The target is the addiction module toxin RelE from Verrucomicrobiota. The site spans the faces of two helices, the strands beside them and the C-terminal tail, and the binder is a helical minibinder of 71 residues.

Target sequence: MKKPVEIILSTIHVGNVRRVVTLGIDDQDLAKKFLTKLGKDDGRKLQQLTARISRVADHHTYEHETIFNHVGDGLYEFKRPGIRLYAFYDSLGNDHHLILCTSGGTKNNKKEQNADITKAKQLKDRYFKAKADNPDHIVIEEDTP

Starting binder: MTAEEMEELTYWVYVKILFLLAKIAFIIEQAKKRGEKLSEEDKKEIEEALSKIKRLLDRYKKAFEEFLKEQ

Predicted starting complex, target first:
Amino acid sequence: MKKPVEIILSTIHVGNVRRVVTLGIDDQDLAKKFLTKLGKDDGRKLQQLTARISRVADHHTYEHETIFNHVGDGLYEFKRPGIRLYAFYDSLGNDHHLILCTSGGTKNNKKEQNADITKAKQLKDRYFKAKADNPDHIVIEEDTP
Amino acid sequence: MTAEEMEELTYWVYVKILFLLAKIAFIIEQAKKRGEKLSEEDKKEIEEALSKIKRLLDRYKKAFEEFLKEQ
């Protein structure tokens, strides 16, 4: 008997157009850990990344490809020099426009960037498999401290 | 709750508050760029963001009080 995968989406921002969440899979939420650590280690970069995420969440269109780029197979990235936050789009229940952040990276070269992208694509694939298996068991959490 | 867990919660609260403050700052900047006073819609959005910050801090304070009792 297979144990169901648990998906918990932690809300970080509700924009005018889109809700932005971090993707928790079986008690691991790599994007949440990345953002938390970035806040501890480099609050200025977190502030700058926040502005980019907010712009994508608040507007129907994006003005700069450097803000939120498609990197293949439905995966996108928010970027600043030295950091990347990977995400993808979905619709779930009444939330017609979700951005789900999978993981972040501090890549310094193309090989490490490709590895980070591969990992983010794997997290995206795990999410969609879990959604297909048990769509009613995906939980979106609001304003939990 | 361990000190490590409280530190992680503290930075997570910081992340969420930063988004709310950035929203407020953006609304103000857009009004400034257009040479306009804040609209009634702008005011409602700012008040909602401020209310979310207050609720988040209230919950954080309760969690921190429980942590402090264990120290």

The binder's first helix initially runs from target K40, past I12 and L46, to H59, while its second helix meets the tail around target P145. All structures and outcomes here are a prediction model's view of the interface, not laboratory measurements. Each design edits the binder and is compared with the reference, the best design up to that point.

The first design changes K to L at position 16 and I to V at position 17. Against the starting binder, predicted binding is stronger. Binder K16 donated a hydrogen bond to the target's T144 backbone; L16 instead rests against target I12, and binder W12 takes up the backbone bond. Position 17 makes no lasting contact either way, so the hydrophobic pairing with I12 is the likelier cause, though it is not isolated. This becomes the reference.

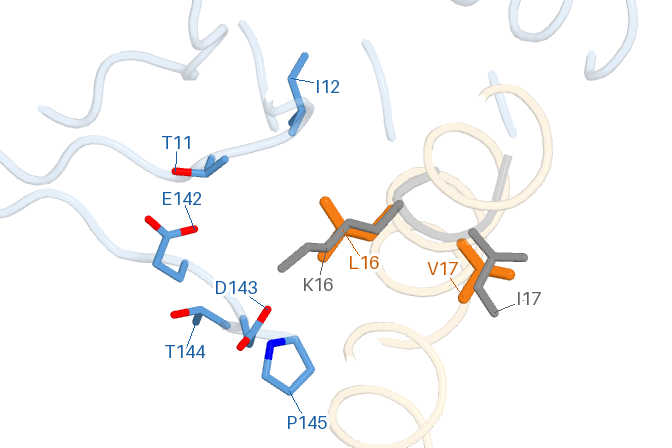
K to L at 16 and I to V at 17 near target I12 and T144, with old side chains gray, new ones orange and target residues blue. Dashes in these pictures mark polar contacts in a single prediction; the description keeps to bonds found in a majority of the models.

Carrying L to Y at position 18, the binder is expected to attach less firmly. The leucine touches target L46 and Q47, whereas tyrosine reaches Q47 and T50 and lets go of L46. Binder Y11 also loses target G39, suggesting that the larger ring disturbs the helix's seating. L18 stays.

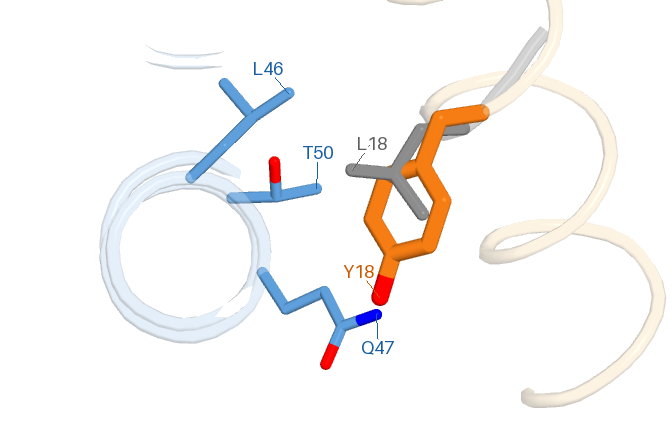
L to Y at 18, with target L46, Q47 and T50.

By the model's reckoning, R to N at position 59 binds about as well as the reference. Asparagine keeps the second helix's contact with target P145 but drops the hydrogen bond to the target's D143 backbone, which therefore seems dispensable. The edit is not kept.

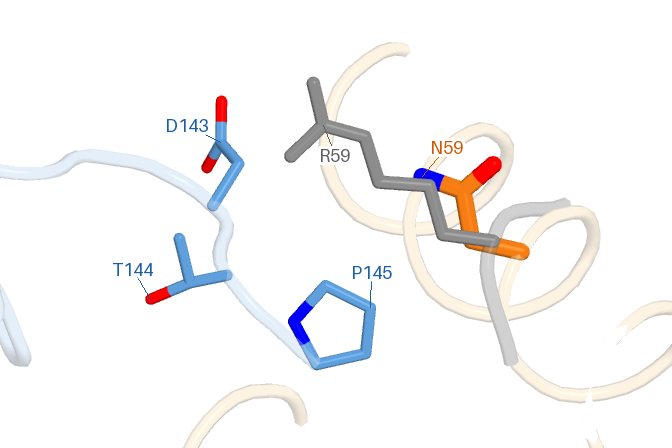
R to N at 59, with target D143, T144 and P145.

The predicted effect of F to T at position 19 is a large improvement. Phenylalanine lies among target I12, H13, T50 and I53; threonine keeps I12 and H13 and exchanges the others for S54. Binder A22 now meets target A51, binder K23 hydrogen-bonds to target N16, and binder W12 shifts from the target's tail to T36. The ring was probably propping the helix away from the surface. This is the new reference.

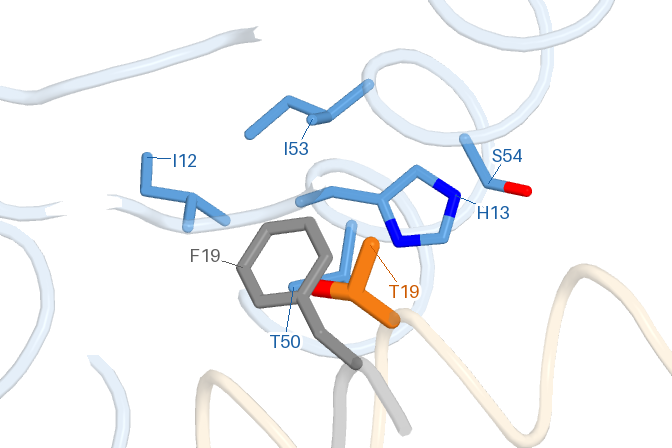
F to T at 19, with target I12, H13, T50, I53 and S54.

Changing Y to L at positions 11 and 14, together with F to W at position 26, looks like an improvement in the prediction. The leucines preserve the tyrosines' contacts, position 11 with target T36, G39 and K40, and position 14 with target G39 and L46. Binder W26 keeps target R55 but leaves H59. Compact side chains may sit better over a glycine, but no edit can be credited alone. All three enter the reference.

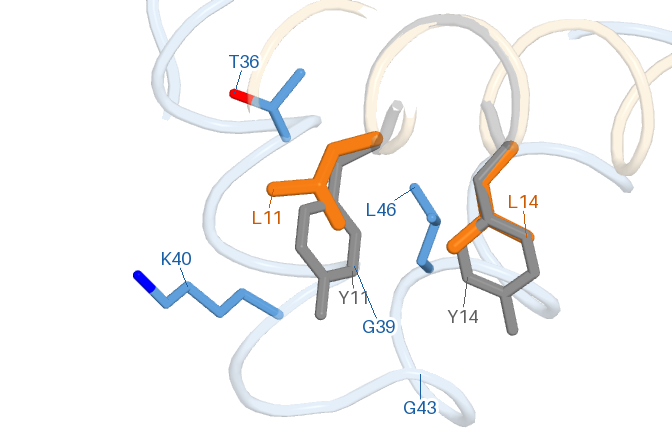
Y to L at 11 and 14, with target T36, G39, K40 and L46.

With L to F at position 11, T to F at position 19 and W to F at position 26, the modelled complex appears far less stable. Binder F11 keeps the same partners, F26 trades target R55 for H59, and F19 returns to target T50 and I53. Binder A22 loses target A51 and binder W12 loses target T36, undoing gains that came with threonine. That implicates position 19, although the other edits may contribute. None is kept.

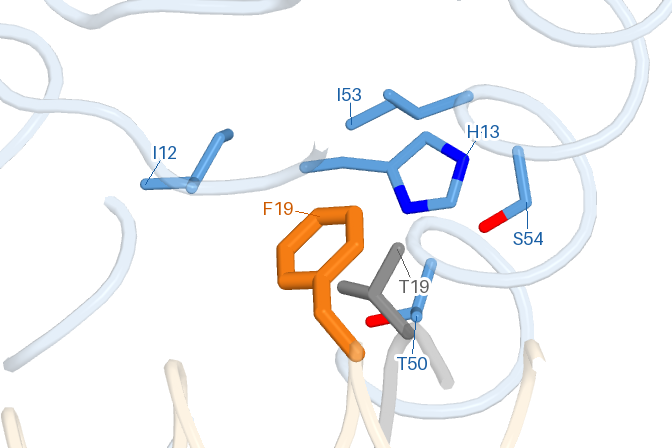
T to F at 19, with target I12, H13, T50, I53 and S54.

The next design combines L to D at position 11, W to E at position 26 and K to Y at position 52. Predicted binding is much weaker. Binder D11 forms a salt bridge with target K40 but loses G39, E26 still touches target R55, and Y52 hydrogen-bonds to the target's E142 backbone. Binder E45 loses its bond to target N16. The new polar contacts apparently cannot repay the lost hydrophobic surface and the cost of desolvating carboxylates. The reference stands.

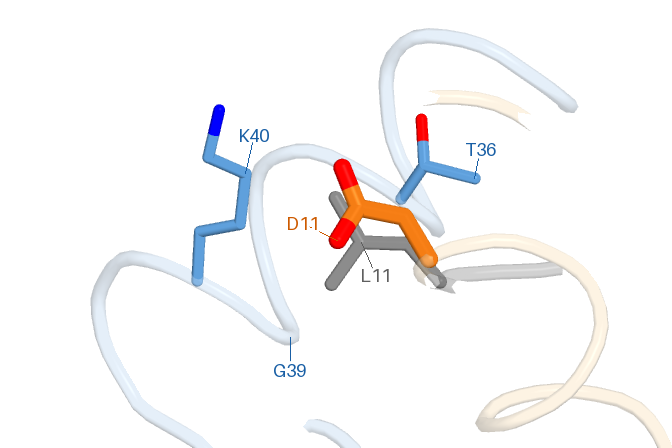
L to D at 11, with target T36, G39 and K40.

Carrying L to M at position 16, the binder should attach about as firmly, according to the model. Methionine keeps target I12 and also reaches T144. Another flexible hydrophobic side chain seems to do the same job, and L16 is retained.

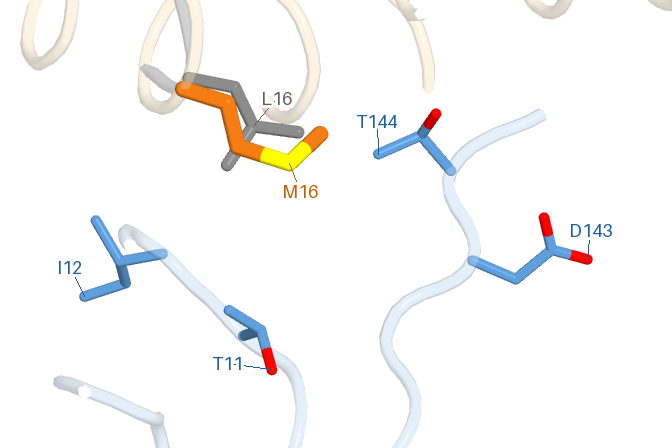
L to M at 16, with target T11, I12, D143 and T144.

L to V at position 9 is reckoned by the model to bind as well as the reference. Both side chains lie against target P145, so the shorter one appears sufficient for this contact with the tail. The reference keeps L9.

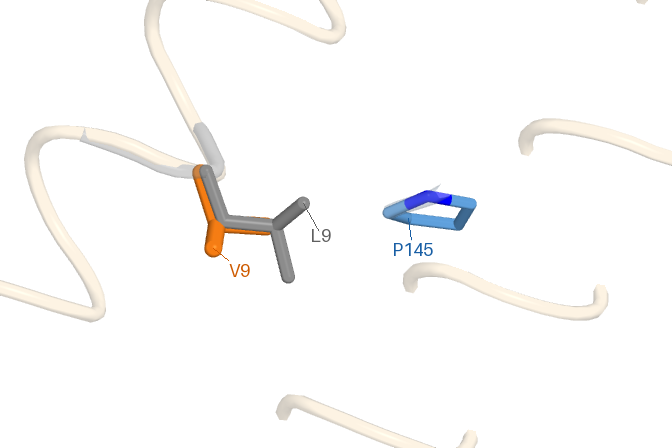
L to V at 9, with target P145.

For W to M at position 12 with L to V at position 20, predicted engagement is reduced. The tryptophan spans target S10, I12, T22, K32 and T36, bridging strands and helix, while methionine holds only K32 and T36. Binder T19 also loses target I12. Position 20 merely grazes target H13 in either form, so losing the broad indole is the more plausible cause. Both edits are dropped.

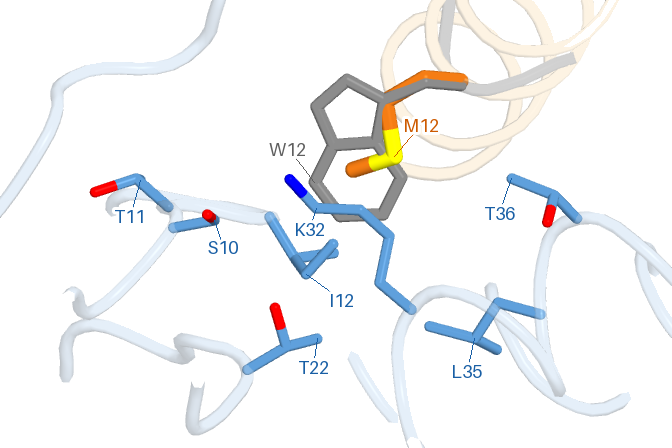
W to M at 12, with target S10, I12, T22, K32 and T36.

L to Y at position 16, paired with W to E at position 26, looks like a long step backward in the prediction. Binder Y16 leaves target I12 for D143, and binder T19 swaps its snug contact with I12 for hydrogen bonds to that residue's backbone and to target H13. Binder E26 gains a salt bridge with target R55. Uncovering I12 and removing the tryptophan could both be costly, and neither edit is kept.

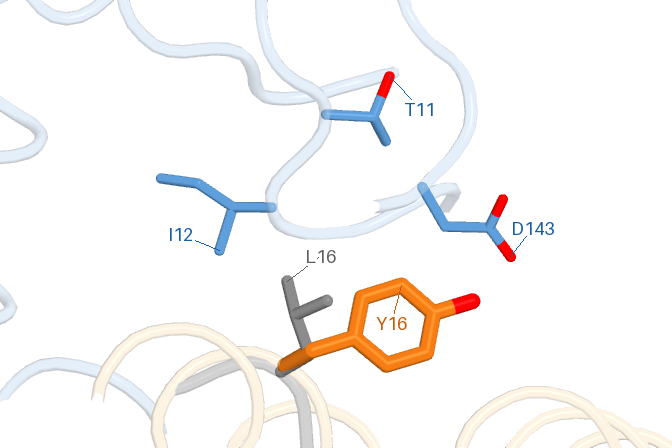
L to Y at 16, with target T11, I12 and D143.

With L to H at position 16, the computed complex appears less stable. Histidine still touches target I12 and adds hydrogen bonds to target T144 and the T11 backbone, but binder T19 loses I12. This spot seems to value hydrophobic fit above hydrogen bonding. L16 stays.

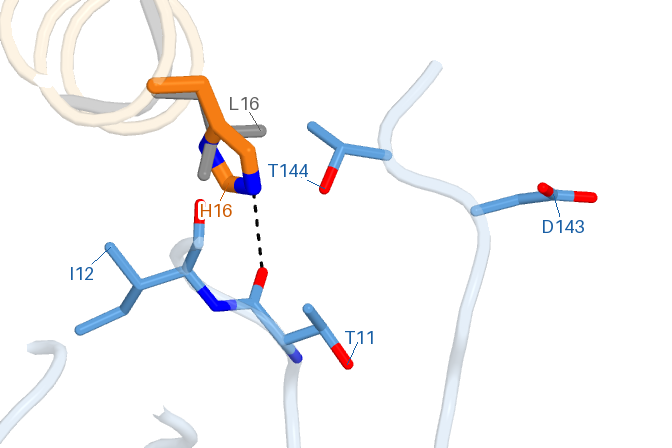
L to H at 16, with target T11, I12, D143 and T144.

Another design changes V to Y at position 15 and L to S at position 16. Predicted binding is far weaker. In the reference, binder V15 nestles against target L35 and L46, and binder L16 covers target I12. The model cannot place the edited binder reliably, so there are no new contacts to interpret. Crowding at 15 and lost coverage at 16 are both plausible, and the pair is set aside.

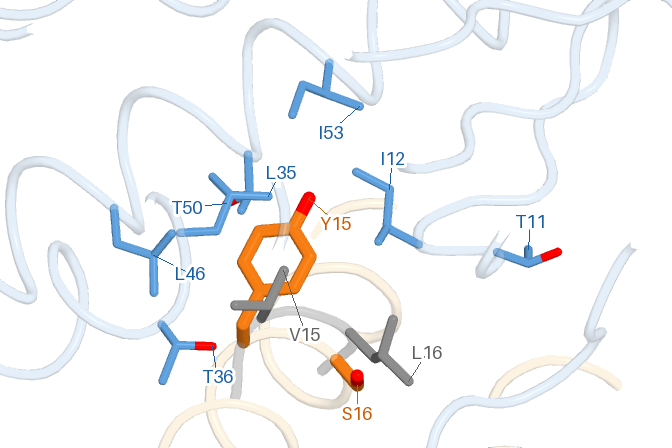
V to Y at 15 and L to S at 16, with target I12, L35 and L46.

Carrying K to F at position 23 and R to F at position 59, the binder is expected to attach much less firmly. Binder K23 hydrogen-bonds to target N16 and forms a salt bridge with D58; phenylalanine touches target H13 and D58 but its ring can make neither bond. Binder F59 keeps target P145, although binder L9 loses it. Since position 59 tolerated asparagine earlier, the lysine is the likelier loss, without being isolated. The reference is unchanged.

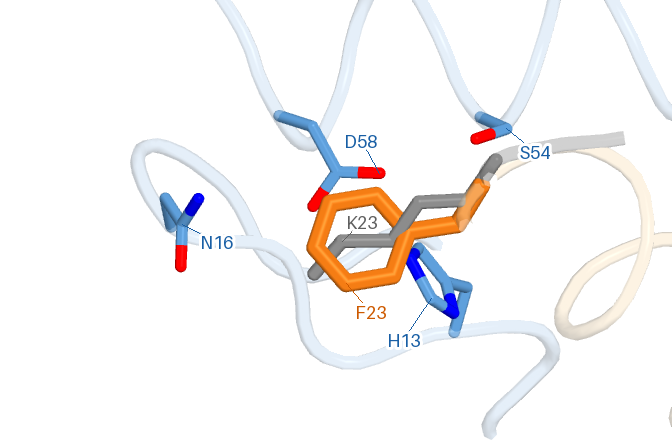
K to F at 23, with target H13, N16, S54 and D58.

In the model's estimate, E to N at position 8 gives as good a binder as the reference. Glutamate hydrogen-bonds to target T36, which the shorter asparagine only brushes. This peripheral bond seems to add little, and the edit is not adopted.

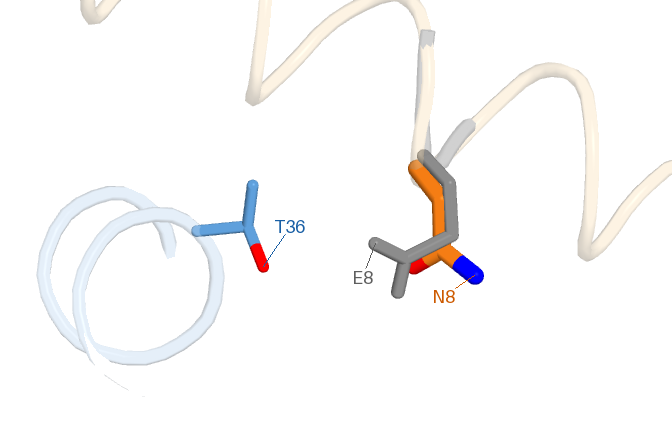
E to N at 8, with target T36.

The predicted effect of V to M at position 15 is reduced engagement. Methionine keeps target L35 and L46 and extends to I12 and T50, yet binder L11 loses target G39. The added contacts do not explain the decline by themselves; the longer side chain may overfill the space and lift the helix. V15 stays.

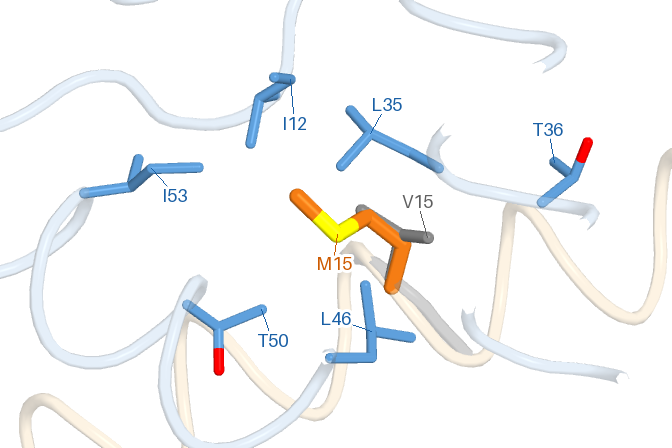
V to M at 15, with target I12, L35, L46 and T50.

The best design overall is the fifth, carrying L11, L14, L16, V17, T19 and W26. It has a confidently modelled interface and is predicted to bind far better than the starting binder.

Final binder: MTAEEMEELTLWVLVLVLTLLAKIAWIIEQAKKRGEKLSEEDKKEIEEALSKIKRLLDRYKKAFEEFLKEQ

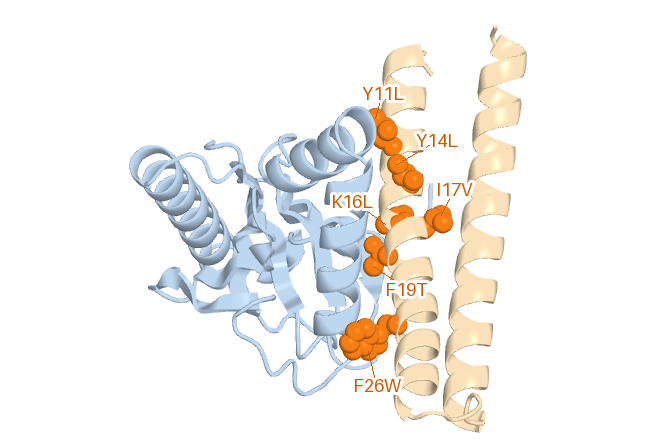
The final complex, with the target pale blue, the binder pale orange and side chains that differ from the start as orange spheres.

The predictions favor a first helix that lies close to the target, with hydrophobic side chains sized to fit. At its center, they favor valine at binder position 15 against target L35 and L46, leucine or methionine at 16 over target I12, leucine at 18 against target L46, and a small threonine at 19 beside target H13 and S54. Changes made in combination also support tryptophan at 12 across the target's strands and helix, leucines at 11 and 14 over target G39, lysine at 23 for target N16 and D58, and tryptophan at 26 against target R55. Binder positions 8, 9 and 59 tolerate the substitutions tried.

The predictions argue against extra bulk at 15, 18 and 19, and against polar side chains at 16. Designs with acidic residues at 11 or 26 also fare poorly despite new salt bridges. On this modelled surface, an added polar bond seems a poor trade for close hydrophobic fit around target I12, G39 and L46.